# Mutating a minibinder against a family 2 glycosyl transferase

The target was a family 2 glycosyl transferase from Bacteroidota.

Target sequence: MFAFELLKMGPKISIVTICYNSQDYIEDAINSIISQDYNNKEFVIVDGCSTDNTLQIIEKYKNQIDIVISEPDKGISDAFNKGINVSTGDIIGLINSDDLLCEGALKKLAQHYRPGVDVFRGNSIFWNDKSGFQGRDIPTMHFPVVPYKLHICHQSTFIRKDAYKKYGNYLLDFKYMMDLELLRRFSRLGANFEYIDADLAVFRLGGVSQESEGKKWEERKKVILLNGGNNFHVLLFKCYLLFRQGLKKLATLFGEDFRLRFITQKV

Starting binder sequence: DEEFFASFFEEMKLGALYLIALATGNPALEQFAKESWLRLNGIGDTRGVTREEFLSFLDGDPLSASSSEAARRYYDDDDDDRR

Backbone model:
């Protein structure tokens, strides 16, 4: 009798959603979490002192959110760490304000939960909500020294709270690749990873927009060097990135040339 | 390292095929090259990928927590202490 009741409860799952000026997205993220068919959950929102309608939207759901923190932060890594530190669940998922949990995701996680596993990883669906384009992003389970073809799938990765205590939280020095750094560090330090062959979360694709490449490059170098690489591996990775950037530039030029030629021929 | 070089070589071949498709105005070859490149890079169920979508994946950056549209707002502020 009691053993059956304990199995039905399952692990406590904390979902941390970080947000900053997310009025366009936050309600969908909230609804994807509160609609989950798993009762033993904790919902934490960490807001970075939003100045748009984000907090007003969150207020509409306050009775379905267990913890709300709203204060200035030092970036994404800091916001994640605040959420982890106040979470009380056995396992923690980190969802951006424009991510979604898939239907049934928490129930599937609970069915695979085992005390000996530190990191559970499922598939992420990337979705362009303007074009309708979708694809399945299968998480990287093996981390090569040169970080090519990595599938981080951060929103579909769930980590035991005790693993954060043992191996550490997100590093504030990483502003762009904090999730890659953490996963490689956990792997290097011997954390136990398990793949769940199920779609657990949705990554909403933004439009074409670019961050500072110089700052991202410095973080990519650090990840290589911290995980058994040397300057030769850094050079190889740089050559690889330059190849992709060159291919993109050539493809853009070929596309523009054909458009201009087609327009000219009509004249 | 050997797996890296093999993968890089195959990406170069698909990249060349893609450029040939653009230069020759062959939309079927273009779509084949785009979808083949995405599959080589472990991205499934990508039928109907547009040129714009493909180019956005080509830069080699993994999709991280910092890559989402909402996350980028953390970096649009001029206040370094804030964001």
């Amino acid at each position: 009798m009691f053993a059956f009741e304990l199995l039905k409860m399952g692990p406590k799952i904390s979902i941390v959603t970080i947000c900053y000026n997310s009025q366009d997205y936050i309600e969908d993220a909230i609804n994807s979490i509160i609609s989950q068919d798993y009762n033993n959950k904790e919902f934490v929102i960490v807001d970075g002192c939003s100045t748009d309608n984000t907090l007003q939207i969150i207020e509409k759901y306050k009775n379905q959110i267990d913890i709300v923190i709203s204060e200035p932060d030092k970036g994404i890594s800091d916001a994640f760490n605040k959420g982890i530190n106040v979470s009380t669940g056995d396992i923690i998922g980190l969802i951006n304000s424009d991510d979604l949990l898939c239907e049934g995701a928490l129930k599937k996680l609970a069915q695979h939960y085992r005390p000996g596993v530190d990191v559970f990883r499922g598939n992420s669906i990337f979705w362009n909500d303007k074009s309708g384009f979708q694809g399945r992003d299968i998480p990287t389970m093996h981390f090569p020294v040169v970080p090519y073809k990595l599938h981080i799938c951060h929103q579909s990765t769930f980590i035991r709270k005790d693993a954060y205590k043992k191996y550490g939280n997100y590093l504030l020095d990483f502003k762009y690749m904090m999730d890659l750094e953490l996963l490689r560090r956990f792997s290097r330090l011997g954390a136990n990873f398990e793949y769940i062959d199920a779609d657990l979360a949705v990554f909403r694709l933004g439009g074409v927009s670019q961050e500072s490449e110089g700052k991202k490059w410095e973080e990519r170098k650090k990840v290589i060097l911290l995980n058994g690489g040397n300057n030769f591996h850094v050079l190889l990775f740089k050559c690889y990135l330059l190849f992709r950037q060159g291919l993109k530039k050539l493809a853009t030029l070929f596309g523009e040339d054909f458009r201009l030629r087609f327009i000219t021929q009509k004249v | 390292d050997e797996e890296f070089f093999a993968s890089f070589f195959e990406e170069m071949k698909l990249g060349a095929l893609y450029l040939i498709a653009l230069a020759t105005g062959n939309p079927a070859l273009e779509q084949f090259a785009k979808e083949s490149w995405l599959r080589l890079n472990g991205i499934g169920d990508t039928r109907g990928v547009t040129r714009e979508e493909f180019l956005s994946f080509l830069d080699g950056d993994p999709l991280s927590a910092s890559s989402s549209e909402a996350a980028r707002r953390y970096y649009d502020d001029d206040d370094d202490d804030r964001r």

All structures and binding effects described here were computed rather than measured.

## Round 1: Leu58Asp

Computationally, the binder carrying Leu58Asp bound less well than the current lead, which was the starting design. Leu58, in the binder's third helix, had rested against target Leu247 and Lys248, whereas aspartate only grazed target Gln245. The binder also shifted, and its Phe4 and Phe5 lost contact with target Leu236. A short, charged side chain probably could not replace leucine on this largely nonpolar surface. The mutation was dropped.

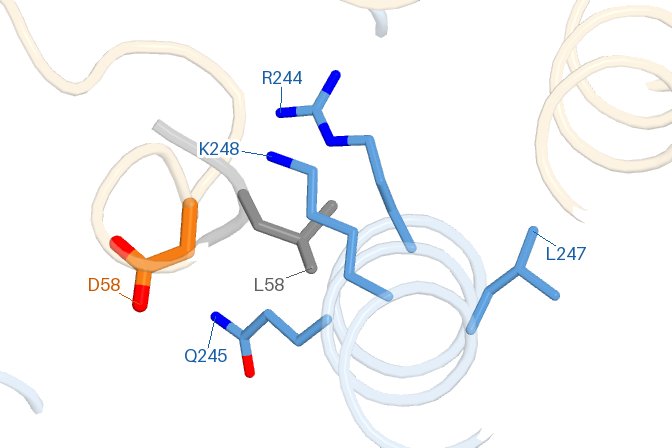
Leu58Asp near target Arg244, Gln245, Leu247 and Lys248, with the old side chain in gray, the new one in orange and target residues in blue. These views use one predicted model apiece and draw its polar contacts as dashes; some don't hold up in repeat predictions, and the text doesn't count them.

## Round 2: Ala23Glu

The Ala23Glu variant was expected to bind about as well as the current lead. Ala23, in the first helix, had touched target Phe254, a contact that became marginal with glutamate. An acid offers little to an aromatic ring, but the alanine contact had apparently contributed little too. Alanine was retained.

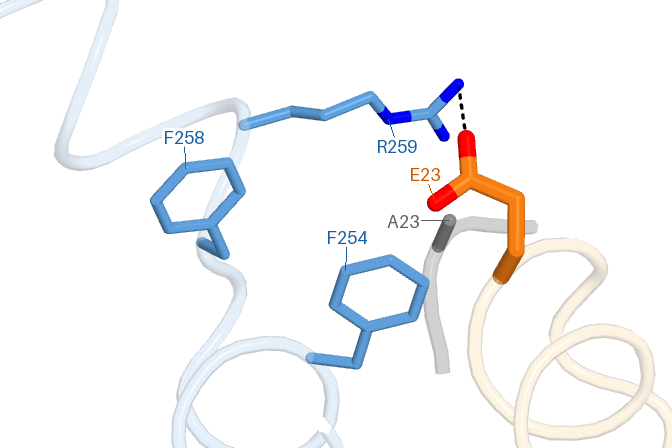
Ala23Glu with target Phe254, Phe258 and Arg259.

## Round 3: Leu40Gln

Leu40Gln yielded a binder predicted to grip the target about as firmly as the current lead. In the second helix, Leu40 had hydrogen-bonded to target Lys149 through its backbone, and glutamine did the same. A main-chain bond can survive a change from a nonpolar to a polar side chain, which may explain the tolerance. The lead was unchanged.

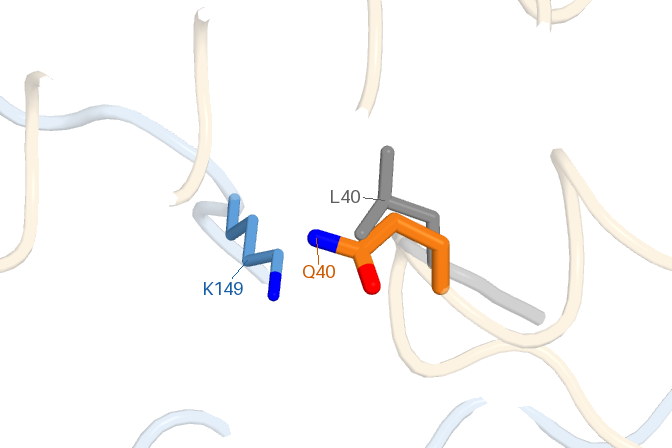
Leu40Gln beside target Lys149.

## Round 4: Arg83Leu

The modelled interaction of the Arg83Leu variant kept roughly the strength of the current lead. Arg83, at the binder's C-terminus, had made no persistent contact with the target, and leucine merely brushed target Lys74. The end of the chain seemed too loosely engaged for its chemistry to matter, and the mutation was not kept.

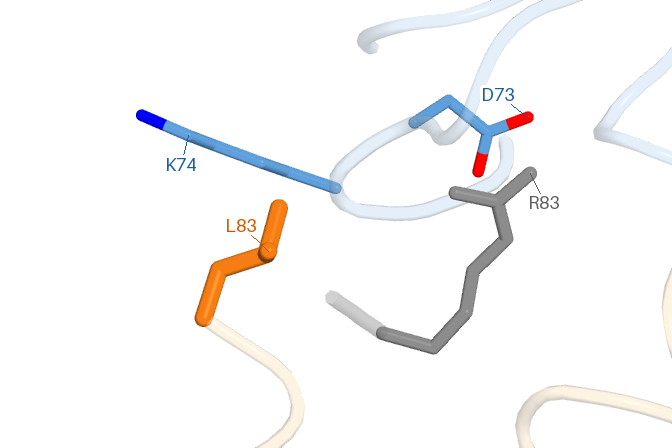
Arg83Leu near target Asp73 and Lys74, with the old binder superimposed on the new pose.

## Round 5: Glu69Arg

According to the model, Glu69Arg likely enhanced binding. Glu69, at the start of the fourth helix, had lain against target Tyr25 and made a backbone hydrogen bond to target Asp98. Arginine preserved both interactions and added a salt bridge to target Asp129, a hydrogen bond to the backbone of target Leu205, and packing against target Asp98 and Arg204.

The benefit may have come from removing a negative charge near the target's aspartates and filling the site better, despite the nearby positive charge of Arg204. The contacts alone could not establish whether the new salt bridge mattered. This variant became the current lead.

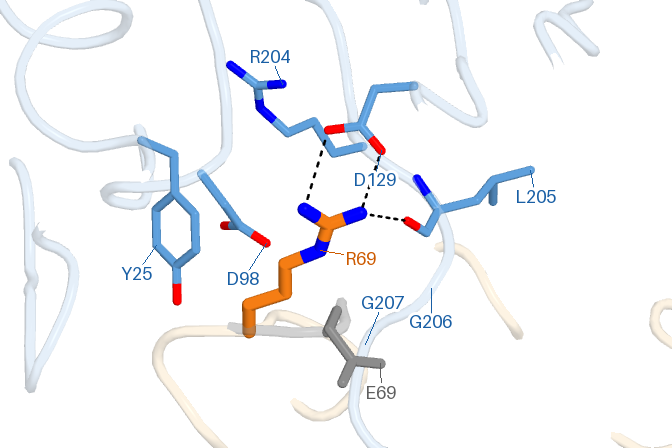
Glu69Arg among target Tyr25, Asp98, Asp129, Arg204 and Leu205.

## Round 6: Glu11Val

With Glu11Val, predicted binding moved sharply downward from the current lead. Glu11, in the first helix, had formed a hydrogen bond to target Tyr240 and a salt bridge to target Arg244. Valine made only nonpolar contacts, with target Tyr240 and Phe243, and binder Asn41 also lost its hydrogen bond to Arg244. The carboxylate probably anchored a polar network that extra hydrophobic contact could not replace. Glutamate stayed.

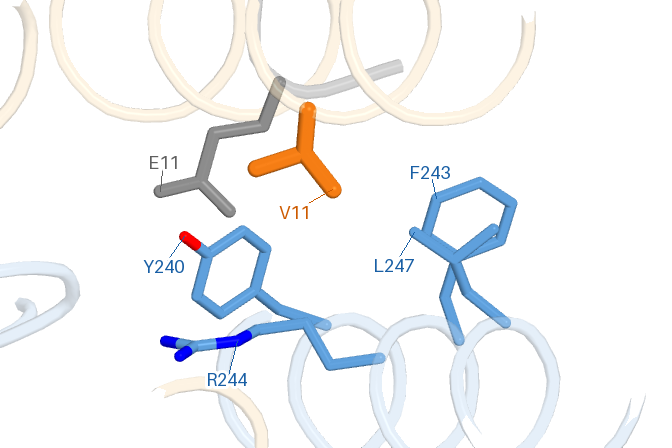
Glu11Val with target Tyr240, Phe243, Arg244 and Leu247.

## Round 7: Phe4Glu

In the calculations, the binder carrying Phe4Glu bound far less well than the current lead. Near the start of the first helix, the Phe4 ring had nestled among target Val146, Tyr148, Leu236 and Tyr240. Glutamate reached only Tyr148, and neighboring binder Phe5 came away from Leu236. Replacing a large hydrophobic group with a charge likely left this patch poorly covered, and a new salt bridge between binder Glu11 and target Lys149 did not compensate. The mutation was discarded.

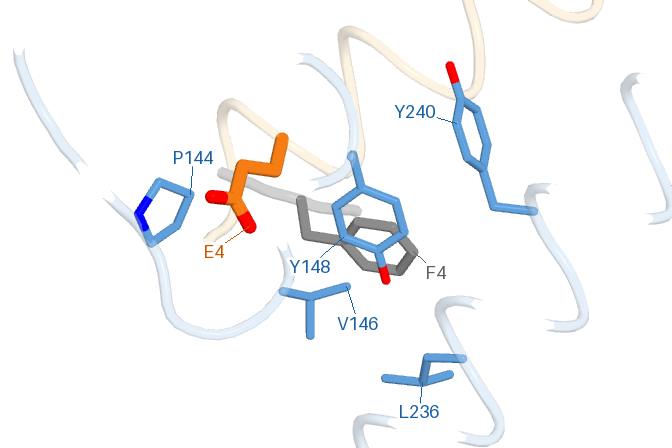
Phe4Glu with target Pro144, Val146, Tyr148, Leu236 and Tyr240.

## Round 8: Asp79Asn

The Asp79Asn variant was predicted to bind about as tightly as the current lead. Asp79, in the binder's C-terminal tail, had only skimmed target Glu211 and Ser212, and asparagine found no lasting partner. Neutralizing a charge so weakly involved in the interface apparently made little difference, so aspartate remained.

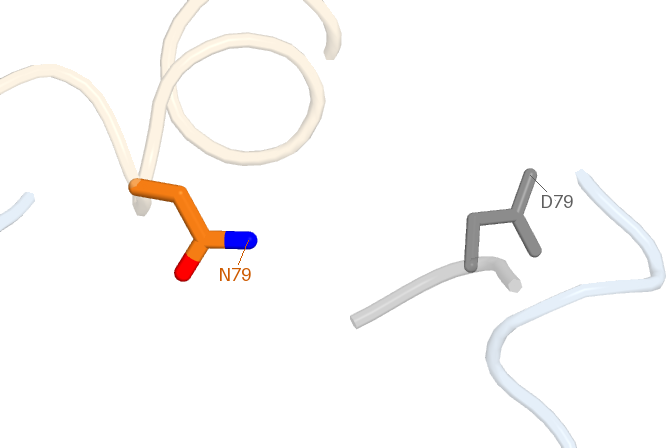
Asp79Asn, with the old binder superimposed on the new pose and no target residue close enough to be drawn.

## Round 9: Leu63Gly

Leu63Gly gave a binder that, in the model, gripped the target more firmly than the current lead. In the loop between the third and fourth helices, Leu63 had contacted target Phe126, Asp137, His151 and Phe203. Glycine gave up those contacts and formed a backbone-to-backbone hydrogen bond with target His154. Meanwhile, binder Pro62 gained contact with target Phe126, and binder Phe57 with target Leu205.

Glycine takes up little room and permits backbone angles that other residues disfavor, so it may have let the loop settle closer while its neighbors took over the packing. The Leu63Gly/Glu69Arg variant became the current lead.

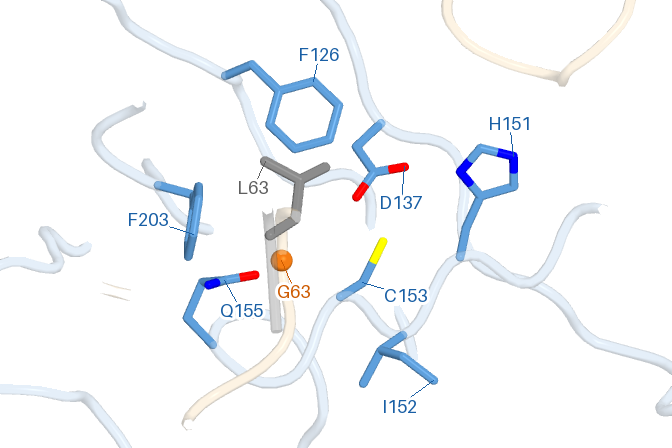
Leu63Gly among target residues including Phe126, Asp137, His151 and Phe203.

## Round 10: Leu40Met

The computed interaction of the Leu40Met variant was about as strong as that of the current lead. Like leucine and glutamine before it, methionine bonded to target Lys149 through its backbone. This reinforced the inference that the side chain at this second-helix position mattered little. Leucine was kept.

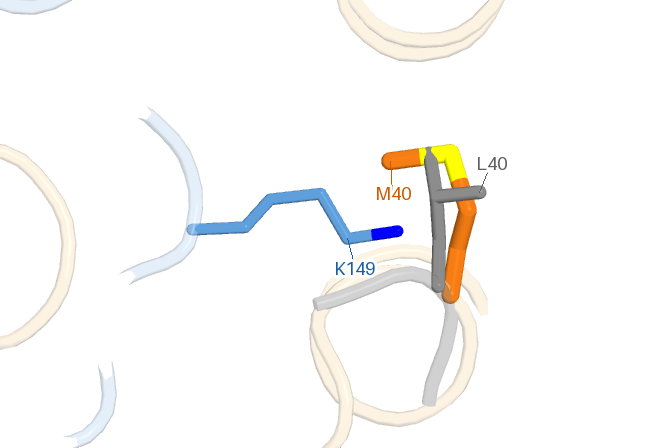
Leu40Met beside target Lys149.

## Round 11: Leu22Tyr

The model indicated that Leu22Tyr likely diminished binding relative to the current lead. Leu22, in the first helix, had sat against target Ala251 and Phe254. Tyrosine kept Phe254 and reached target Gly255 and Arg259, but left Ala251. Binder Tyr18, Ala23 and Leu55 also lost their respective contacts with target Ala251, Phe254 and Lys248. The larger ring probably disturbed the close fit of the surrounding helices, and it was not adopted.

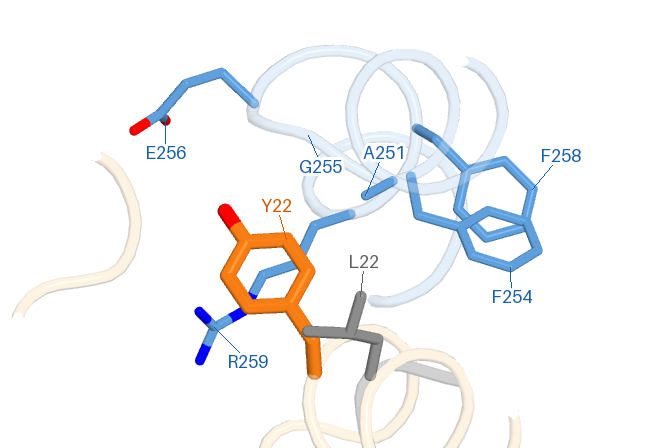
Leu22Tyr near target Ala251, Phe254, Gly255 and Arg259.

## Round 12: Arg73Ser

For Arg73Ser, predicted binding stayed about level with the current lead. Arg73, in the fourth helix, had leaned on target Tyr20 and hydrogen-bonded to the backbone of target Asn21. Serine retained these interactions and also bonded to the Tyr20 backbone. A small hydroxyl thus seemed to serve this target loop as well as a long, charged side chain. With no clear gain, arginine stayed.

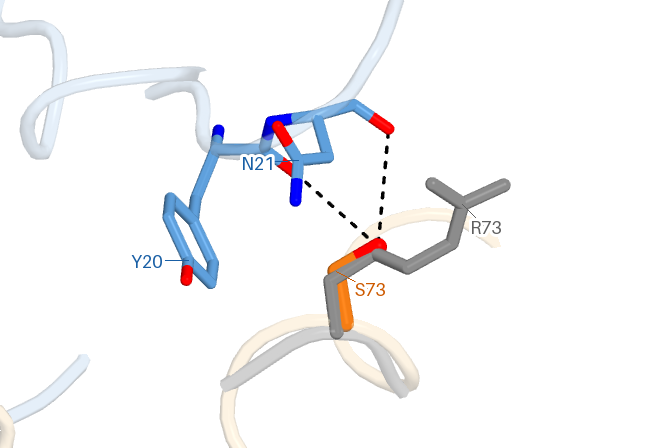
Arg73Ser beside target Tyr20 and Asn21.

## Round 13: Ser7His

Computationally, the binder carrying Ser7His compared favorably with the current lead. Ser7, in the first helix, had touched target Tyr148 and hydrogen-bonded to target Lys149. Histidine gave up the bond to Lys149 but lay against both target Tyr148 and Tyr240, hydrogen-bonding to the latter. Elsewhere, binder Leu40 lost its bond to Lys149, while binder Gly42 gained a main-chain bond with target Ile138.

An imidazole ring combines a flat surface with polar nitrogens, which plausibly suited the tyrosines better than serine did. Ser7His/Leu63Gly/Glu69Arg became the current lead.

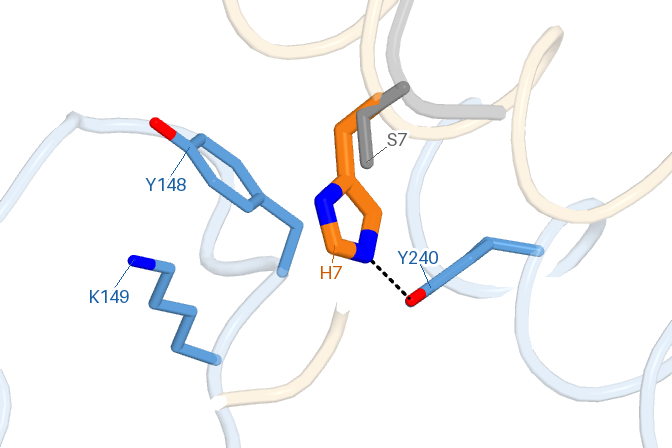
Ser7His with target Tyr148, Lys149 and Tyr240.

## Round 14: Arg69Pro

The Arg69Pro variant was expected to bind about as well as the current lead. Proline lost arginine's salt bridge to target Asp129 and its hydrogen bonds to target Asp98 and Leu205. It instead fitted against target Tyr25, Arg204, Gly206 and Gly207, and removed the positive charge near Arg204.

Proline is often well tolerated at the start of a helix, and its packing may have offset the lost polar contacts. The salt bridge therefore appeared dispensable, consistent with the gain in round 5 arising partly from removal of the glutamate. Arginine was retained.

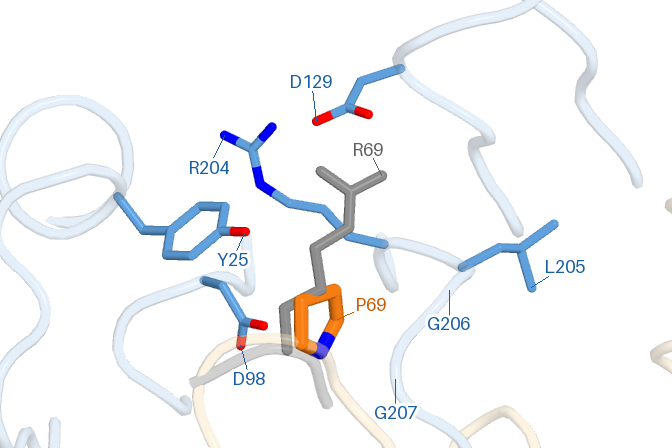
Arg69Pro among target Tyr25, Asp98, Asp129, Arg204, Gly206 and Gly207.

## Round 15: Asp45Glu

Asp45Glu produced a binder modelled to hold the target about as firmly as the current lead. Asp45, in the loop after the second helix, had formed a salt bridge with target Arg136. The longer glutamate kept this pairing and added some packing against the same arginine. Either acid apparently reached its partner adequately, and the mutation was not carried forward.

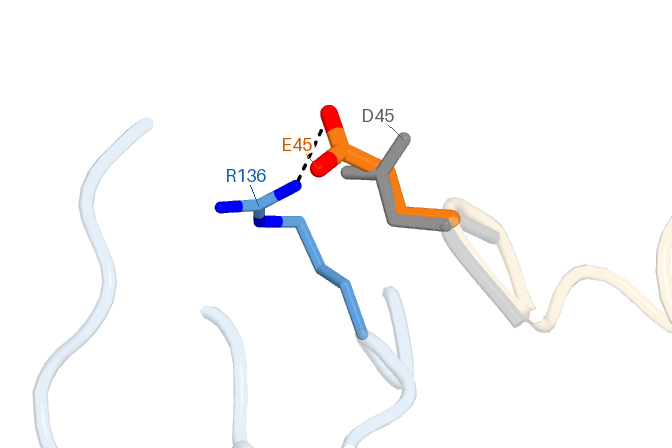
Asp45Glu beside target Arg136.

## The final design and what the target favors

The best design was Ser7His/Leu63Gly/Glu69Arg. It was predicted to bind far better than the starting design, and its interface was modelled with confidence.

Final binder sequence: DEEFFAHFFEEMKLGALYLIALATGNPALEQFAKESWLRLNGIGDTRGVTREEFLSFLDGDPGSASSSRAARRYYDDDDDDRR

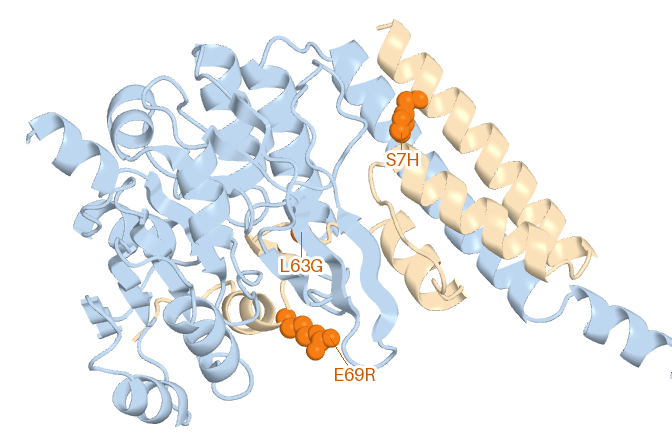
The final complex, with the target in pale blue, the binder in pale orange and the side chains that differ from the start as orange spheres.

The predictions favored a first helix matched to the target surface around Tyr148 and Tyr240: a large hydrophobic ring at binder position 4, a polar ring such as histidine at 7, and an acid at 11 to pair with target Arg244. Leucines at binder positions 22 and 58 suited the target helix running from Leu247 to Phe254. Glycine was preferred to leucine at binder position 63, where the backbone met target His154. At binder position 69, arginine was favored over glutamate, and proline did about as well as arginine.

Binder positions 23, 40, 45, 73, 79 and 83 tolerated the mutations tried without a clear gain. The predictions argued most strongly against an acid at binder position 4 or a nonpolar replacement for the acid at 11, and also against an acid at 58 or a bulky ring at 22.